Biochemist: The site on this TrmO family methyltransferase domain-containing protein from Streptomyces mixes strands and loops, with greasy side chains beside charged ones. A binder has to cover the nonpolar surface while compensating the polar groups it strips of water.

The target sequence is: MGGHTGCLDDYKGGVTSIIRLVPSIPASALQGIEEFSHLQVIWHCHLGSDQDIELEPRSPRDNLAWPATGGLMHRNARRPARIGTSYPRILKAESRDIHVVDLDADDGTPVIDLAPVFTEMLPRGAVTQPAWPTEMLRNYWREADERP

The starting minibinder, of 71 residues, is: SKTKYILGVALPLEDYLQLVRDINEDSDKSPEEIALAAYRKVFPNASEEKLRESAREIVALFRRNGYIPAD

Folding the sequences together gives this model.
């Protein structure tokens, strides 16, 4: 469990982020963003290390009550590509700054790509999962002052 | 209510990863020169001022995050 790997074990809900595009990107690249409520954001777990990549099964967060799960089935910094994916809500965009909430990447994280969320591109059909992500993430999106 | 600042790097993945490798290796070029070359390759029509500012921003990020030594 590391709060310094560039991937989130300890996210606090309700935190505002500004995605600031580098100046080389024209502001017109964001034209139309005001029509969308959410972004898909792909970011690099920049604080992680290639030495920490783990493909073999491990219990999530080293909690032995949860089943050993293959490396690609975790959403952490030990994945081989060391990328994260988030779906923050857009608050506003001003010039090259996009203000969002619930971007669960560390401060200073580089964003590799972003795109609007289309309803039609969400998972089709009912989504199912085992119990452990539900247990692990029960309070993940709650604001810190709302946690029990 | 803290605000996090997240840099939109906007380089193709291959070019971003090559930059991360190059900037961590010994070189006669400064980190800023290395980053500038990457941004100039990807955005050939951007003004020199914007390219240099983009390079400075990503180098500052890399220093802040420990990818390269603080200046």
């Amino acid at each position: 469990m590391g709060g310094h790997t560039g991937c989130l074990d300890d996210y606090k809900g309700g935190v505002t982020s500004i995605i600031r595009l580098v100046p080389s990107i024209p502001a017109s690249a964001l034209q139309g963003i005001e029509e969308f409520s959410h972004l898909q954001v792909i970011w690099h777990c920049h604080l992680g290390s290639d030495q920490d990549i783990e493909l073999e099964p491990r219990s999530p967060r080293d909690n032995l009550a949860w089943p050993a799960t293959g490396g690609l089935m975790h959403r952490n910094a030990r994945r081989p590509a060391r990328i994260g994916t988030s779906y923050p809500r857009i608050l506003k965009a001003e010039s090259r700054d996009i203000h969002v909430v619930d971007l669960d990447a560390d401060d200073g994280t580089p964003v590799i790509d972003l795109a609007p969320v289309f309803t039609e591109m969400l998972p089709r059909g009912a989504v199912t999962q085992p119990a452990w992500p539900t247990e692990m993430l029960r309070n993940y999106w709650r604001e810190a002052d709302e946690r029990p | 209510s803290k605000t996090k600042y997240i840099l939109g790097v906007a380089l193709p993945l291959e070019d971003y990863l090559q930059l991360v490798r190059d900037i961590n290796e010994d070189s006669d070029k400064s980190p800023e020169e290395i980053a500038l070359a990457a941004y100039r390759k990807v955005f050939p029509n951007a003004s020199e001022e914007k390219l240099r500012e983009s390079a400075r921003e990503i180098v500052a990020l890399f220093r802040r995050n420990g990818y390269i030594p603080a200046d």

Structural biologist: Every structure and effect on binding that I describe is a computed prediction, with no laboratory measurement behind it. The binder's first strand pairs with the target backbone around I18 and R20 on one side and V111 on the other, while its third helix lies against target loops. Each mutant is made from, and compared with, the best design so far, called the reference.

Biochemist: How does Y5L with S54V compare with the starting design?

Structural biologist: It probably underperforms that reference. Binder Y5, on the strand, rests against target I18 and R20, while S54, in the third helix, hydrogen-bonds to target S24. Valine has no hydroxyl to offer, but no reliable complex emerges, and either change could be responsible.

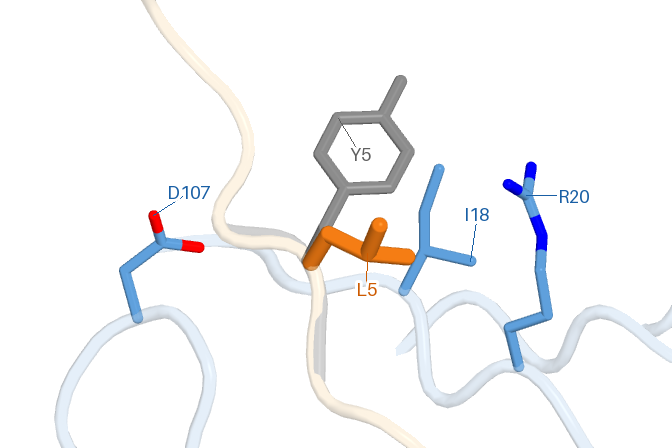
Y5L is shown near target I18, R20 and D107, with the old side chain gray, the new one orange and target residues blue. Each close-up shows one of several predicted models, with close polar atoms joined by dashes; the description keeps to bonds found in a majority of the models.

Biochemist: What is the net effect of A10S, L11I and L13F?

Structural biologist: No net effect on binding is predicted, so the reference stays. Binder A10, in the loop after the strand, contacts target I25, which serine only grazes. Position 11 remains marginal, and F13 meets target I112 as leucine does. A few strand contacts also disappear, apparently at little cost.

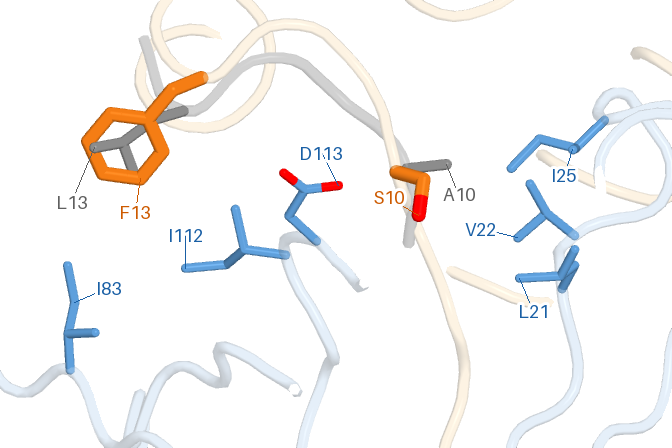
A10S and L13F are shown with target L21, I25, I112 and D113.

Biochemist: Will A10V, Y16F and S54Y let the binder engage the target more strongly?

Structural biologist: No, less strongly by prediction, and its placement becomes uncertain. Binder Y16, in the first helix, hydrogen-bonds to target H44, and phenylalanine lacks the hydroxyl for that. Larger residues at binder 10 and 54 might also crowd the target loop from V22 to I25.

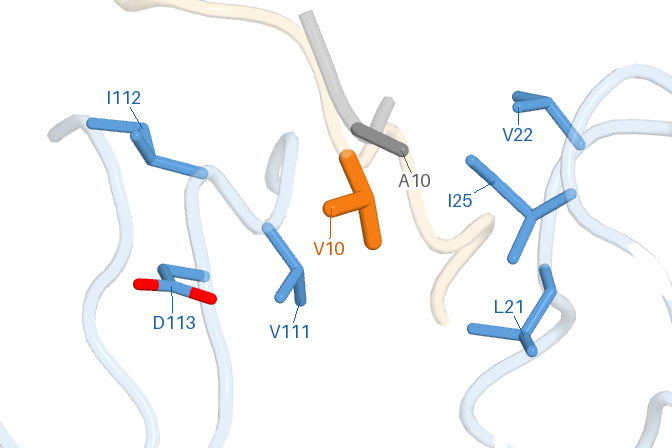
A10V is shown among target L21, V22, I25 and I112.

Biochemist: Evaluate L13I with E57L.

Structural biologist: It probably matches the reference, and is not kept. Binder I13 still contacts target I112. In the third helix, L57 stays against target P23 but gives up glutamate's salt bridge to target R96, which suggests that this charge pair is dispensable.

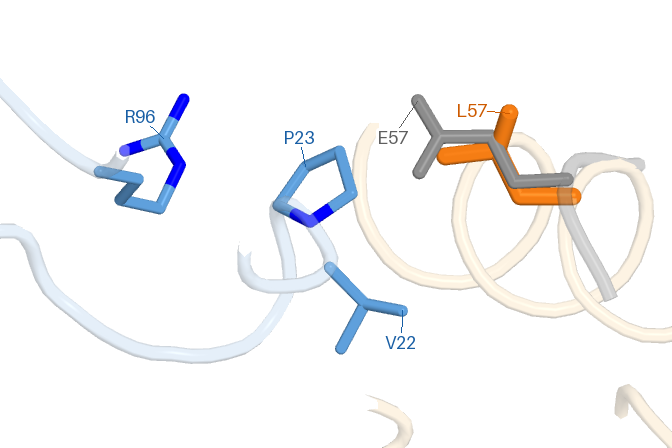
E57L is shown beside target V22, P23 and R96.

Biochemist: What do L51F, S54H and R64E do to binding overall?

Structural biologist: A net loss is predicted, with no dependable bound arrangement. All lie in the binder's third helix, where L51 hardly reaches the target. R64E turns a salt bridge with target D107 into a potential repulsion, and histidine may not fit where serine bonds to target S24.

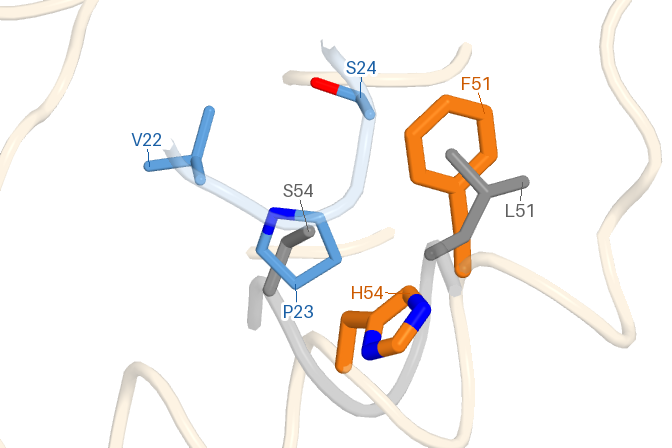
S54H and L51F are shown with target V22, P23 and S24.

Biochemist: Do Y16Q and N65Q give a tighter hold?

Structural biologist: No, a weaker one is expected. Binder Y16 lays its ring against target H44, and N65, in the third helix, hydrogen-bonds to target H46 and the G108 backbone. Losing the ring or extending the amide by one carbon could spoil these fits, though the mutant's own contacts are unresolved.

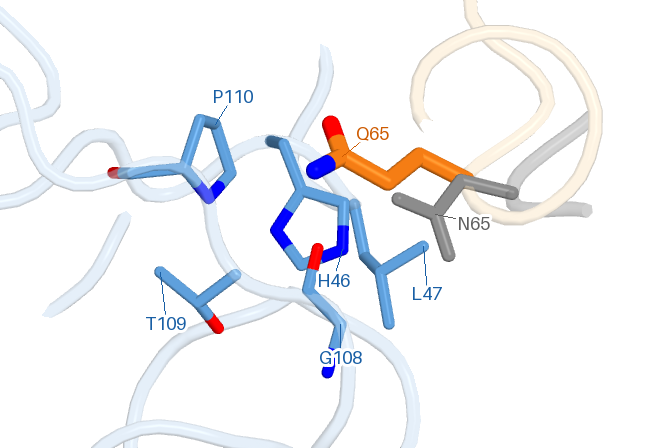
N65Q, overlaid on the reference pose, is shown near target H46, L47 and G108.

Biochemist: How does the mutant with T3S, E53F and L61E fare?

Structural biologist: It probably falls below the reference, and cannot be placed reliably. Binder T3, just before the strand, touches target T16 through I18; in the third helix, E53 meets target P23 and L61 covers target G108 and P110. Burying a carboxylate against that proline is one plausible cost.

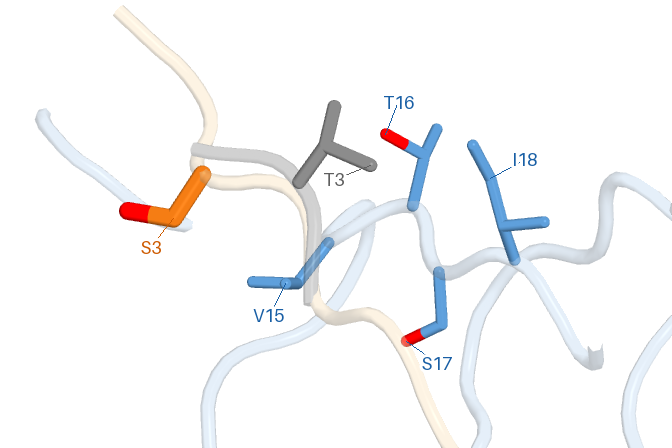
T3S is shown alongside target V15, T16, S17 and I18.

Biochemist: What is the net result of L13V, F43L and A46L?

Structural biologist: A computed loss in binding. Binder L13 contacts target I112, while F43 and A46, in the loop before the third helix, lean on target S24, with F43 also reaching I25. The replacements are all nonpolar, so shape may be the issue, but there is no trustworthy complex to check.

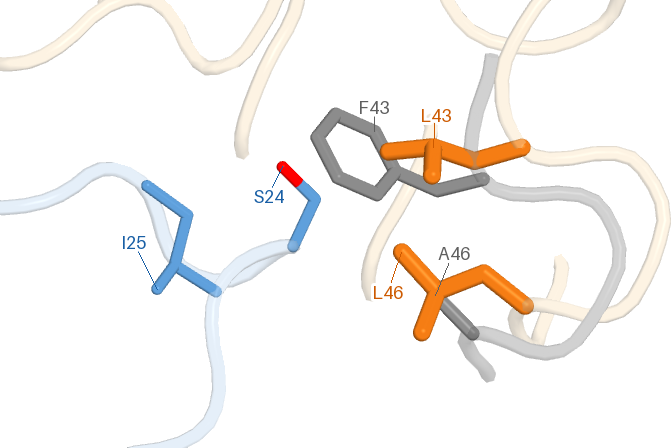
F43L and A46L are shown with target S24 and I25.

Biochemist: Will I6G with L11F strengthen binding?

Structural biologist: No, it is predicted to weaken it, leaving the binding mode unsettled. Binder I6 reaches from the strand to target I19, L103, T109 and V111. Glycine removes that side chain and makes the strand more flexible, a likelier cause than the change at peripheral L11.

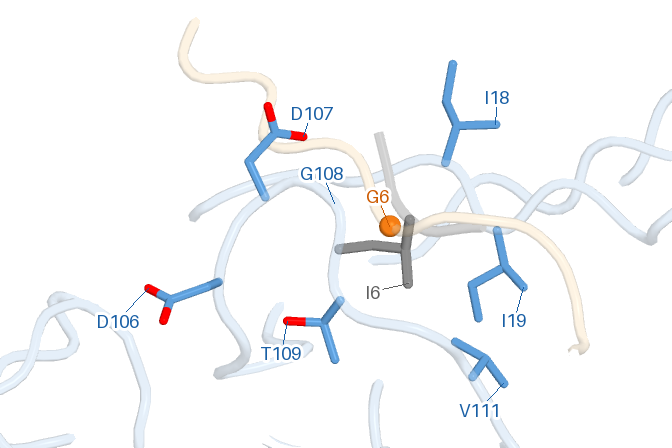
I6G is shown among target I18, I19, T109 and V111.

Biochemist: Assess K50D, L51F and E57K against the reference.

Structural biologist: They probably do worse. Binder K50 and E57 both contact target P23 from the third helix, and both reverse charge here. K57 could repel target R96, a harsher alteration than merely removing the salt bridge, but without a credible pose that remains a guess.

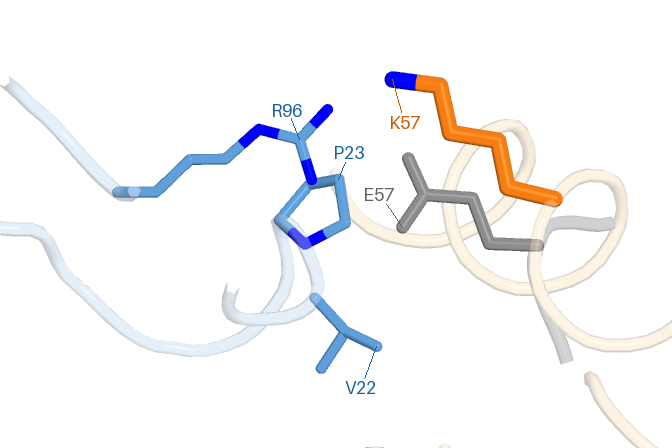
E57K, overlaid on the reference pose, is shown near target V22, P23 and R96.

Biochemist: On balance, what comes of S54I with R64S?

Structural biologist: A net loss in modelled binding, with no well-defined complex. Isoleucine cannot supply serine's side-chain hydrogen bonds to target S24, and serine cannot replace arginine's charge opposite target D107. Either loss could loosen the binder's third helix from the site.

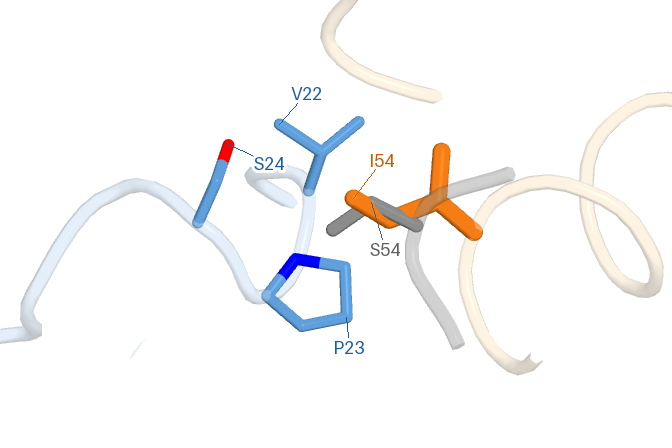
S54I is shown beside target V22, P23 and S24.

Biochemist: Do L7V and E57V make the binder engage more strongly?

Structural biologist: No, about as strongly in the prediction, so the starting design remains the reference. Binder V7 keeps the strand's backbone bond to target V111 but loses the one to T109 and the contact with V22. Binder V57 leaves target P23 and R96 for V22, perhaps compensating.

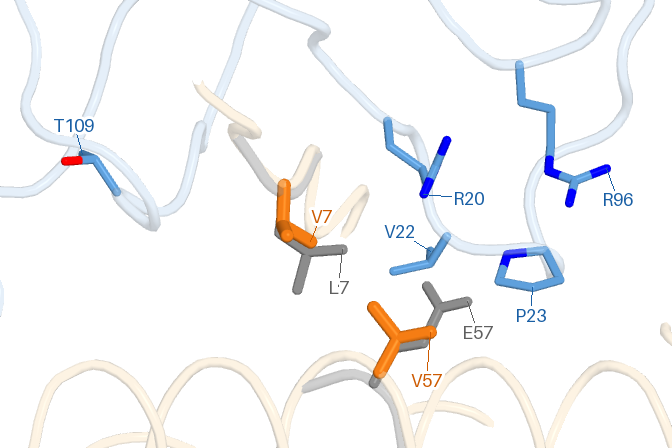
L7V and E57V are shown with target V22, P23, R96 and T109.

Biochemist: Evaluate G8F with E53R.

Structural biologist: It probably outperforms the reference by a wide margin, and both changes carry forward. Binder G8, on the strand, offers only backbone hydrogen bonds to target R20 and V22. F8 keeps those and sets its ring against target L21, I25, V111, I112, D113 and L114. Binder R53 still touches target P23 but approaches the like charge of target R96. Covering that largely hydrophobic patch is therefore the likelier source of the gain, although neither change appears alone.

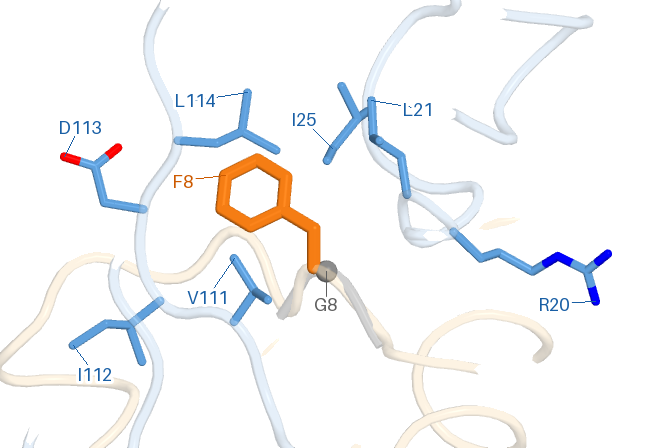
G8F is shown among target L21, I25, V111, I112, D113 and L114.

Biochemist: What is the net effect of K4L and L61N on this new reference?

Structural biologist: A predicted loss in binding. Binder K4 hydrogen-bonds to the backbone of target L103 and A105; leucine forfeits those bonds, though it retains the strand pairing and touches target V15. Binder N61 gains a hydrogen bond to target G108 but abandons leucine's contact with P110. Either trade might be unfavorable.

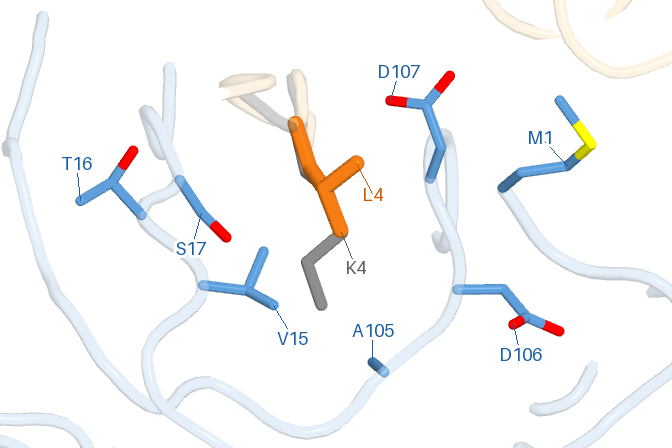
K4L is shown near target V15, S17, A105 and D107.

Biochemist: Will Y5Q with F43D bind more tightly?

Structural biologist: No, less tightly, as modelled. Binder Q5 preserves the backbone bonds to target D107 and G108 but loses tyrosine's contact with I18. Binder D43 only brushes target S24, where phenylalanine sits snugly, and binder S54 loses contact with target V22. Thinner packing may explain the result.

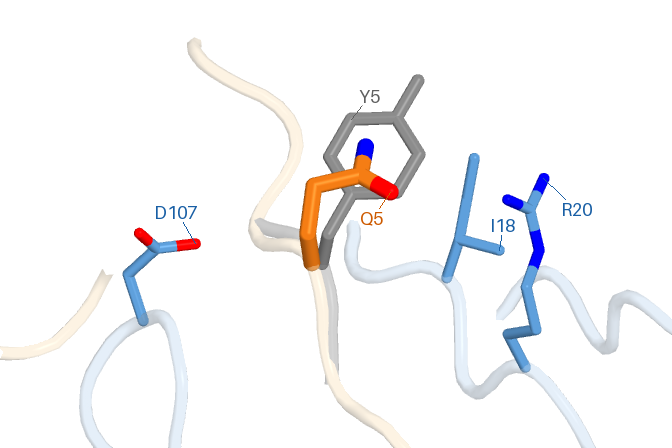
Y5Q is shown with target I18, R20 and D107.

Biochemist: How do Y5V, L7E and F43M compare with the reference?

Structural biologist: They probably underperform it badly, and no convincing complex forms. Binder L7 lies against target R20 and V22 within the paired strand, where a glutamate could be costly to strip of water. The binder's rings against target I18 and S24 vanish too, so the blame cannot be divided.

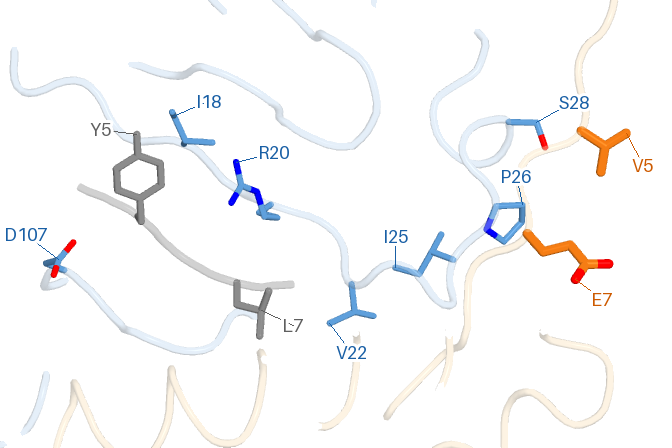
L7E and Y5V, overlaid on the reference pose, are shown near target I18, R20, V22 and D107.

Biochemist: What does K4Q with S54R do overall?

Structural biologist: A large net loss in binding is predicted, with the binder's position left in doubt. Glutamine may not reproduce lysine's bonds to target L103 and A105, and arginine is far bulkier than the serine tucked against target V22 and S24.

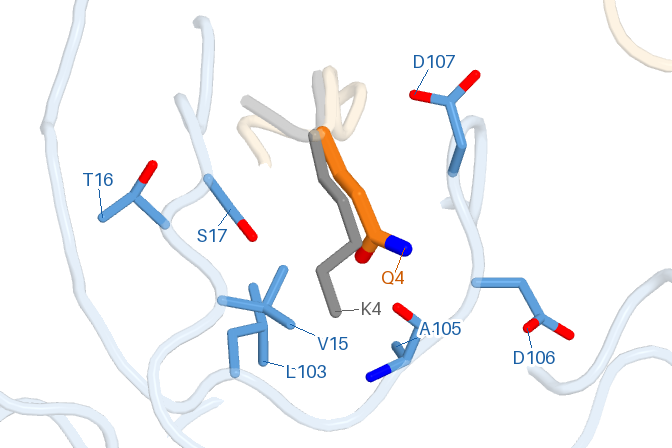
K4Q is shown among target S17, L103, A105 and D107.

Biochemist: Will K4L, Y5E and I6F let the binder engage more strongly?

Structural biologist: Yes, much more strongly by prediction, and this mutant becomes the reference. All three strand positions keep their backbone bonds. Binder F6 retains isoleucine's contacts with target L103, T109 and V111 and adds S17, I19, A105 and D106. Binder L4 again exchanges lysine's side-chain bonds for contact with target V15, and E5 loses the contact with target I18. Fuller packing by F6 is my inferred explanation, since positions 4 and 5 mostly shed interactions, but no mutant isolates it.

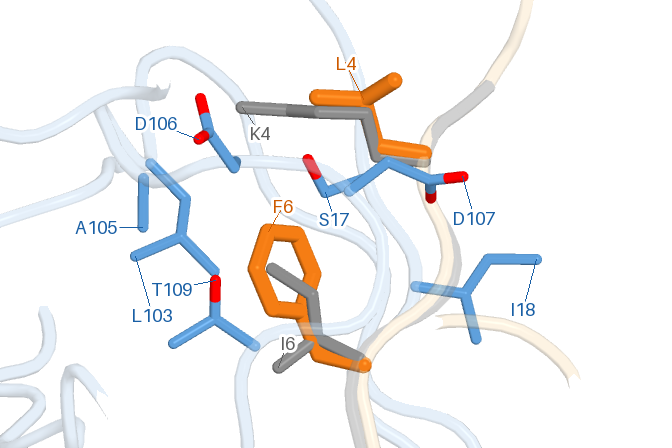
I6F and K4L are shown with target S17, L103, A105, D106, D107 and T109.

Biochemist: Evaluate Y16S, F43E and E57Q.

Structural biologist: They probably fall far short of the reference, and yield no secure pose. Binder Y16 now covers target P110 and I112 as well as bonding to H44, a span that serine is unlikely to match. F43E swaps a ring for a charge beside target S24, while E57Q, against target P23, looks milder.

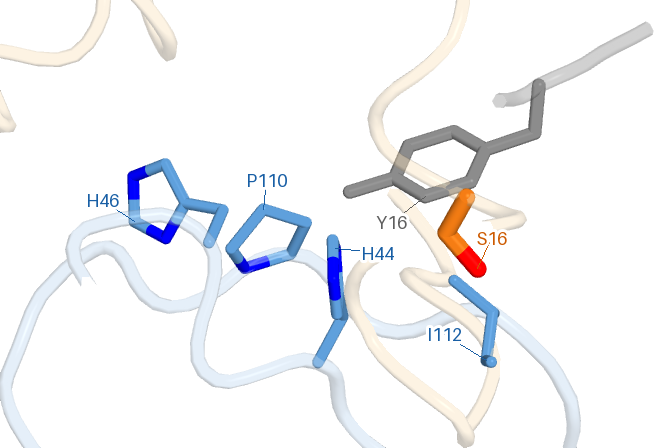
Y16S, overlaid on the reference pose, is shown near target H44, H46, P110 and I112.

Biochemist: Which design comes out best overall?

Structural biologist: The one carrying K4L, Y5E, I6F, G8F and E53R, which is predicted to bind far better than the start.

Its sequence is: SKTLEFLFVALPLEDYLQLVRDINEDSDKSPEEIALAAYRKVFPNASEEKLRRSAREIVALFRRNGYIPAD

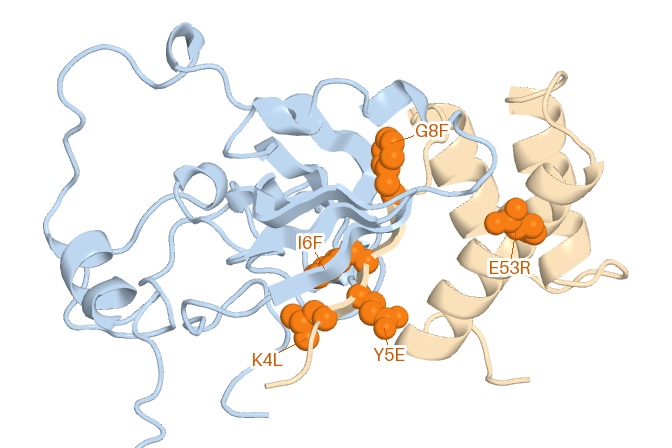
The whole final complex is shown with the target pale blue, the binder pale orange and the side chains that differ from the start as orange spheres.

Biochemist: So what does this target want from a binder?

Structural biologist: The predictions favor a strand that hydrogen-bonds to the target backbone along both edges and carries large hydrophobic side chains at binder positions 6 and 8. Phenylalanine suits both, one facing target I19, L103 and V111, the other target L21, I25 and L114. Between them, binder position 7 appears to want a nonpolar residue such as leucine or valine.

Around that strand, they favor keeping binder Y16 against target H44, aromatic F43 and small, hydrogen-bonding S54 against target S24, and nonpolar L61 over target P110. Binder R64 and N65 supply polar partners for target D107 and H46. These preferences are inferences from combined changes. Binder positions 13 and 57 tolerate some nonpolar replacements, and 4 and 5 can vary, at least alongside F6.

The predictions argue against glycine at binder position 6, anything bulkier than serine at 54, loss of the tyrosine at 16, and acidic side chains at 7, 43, 61 or 64.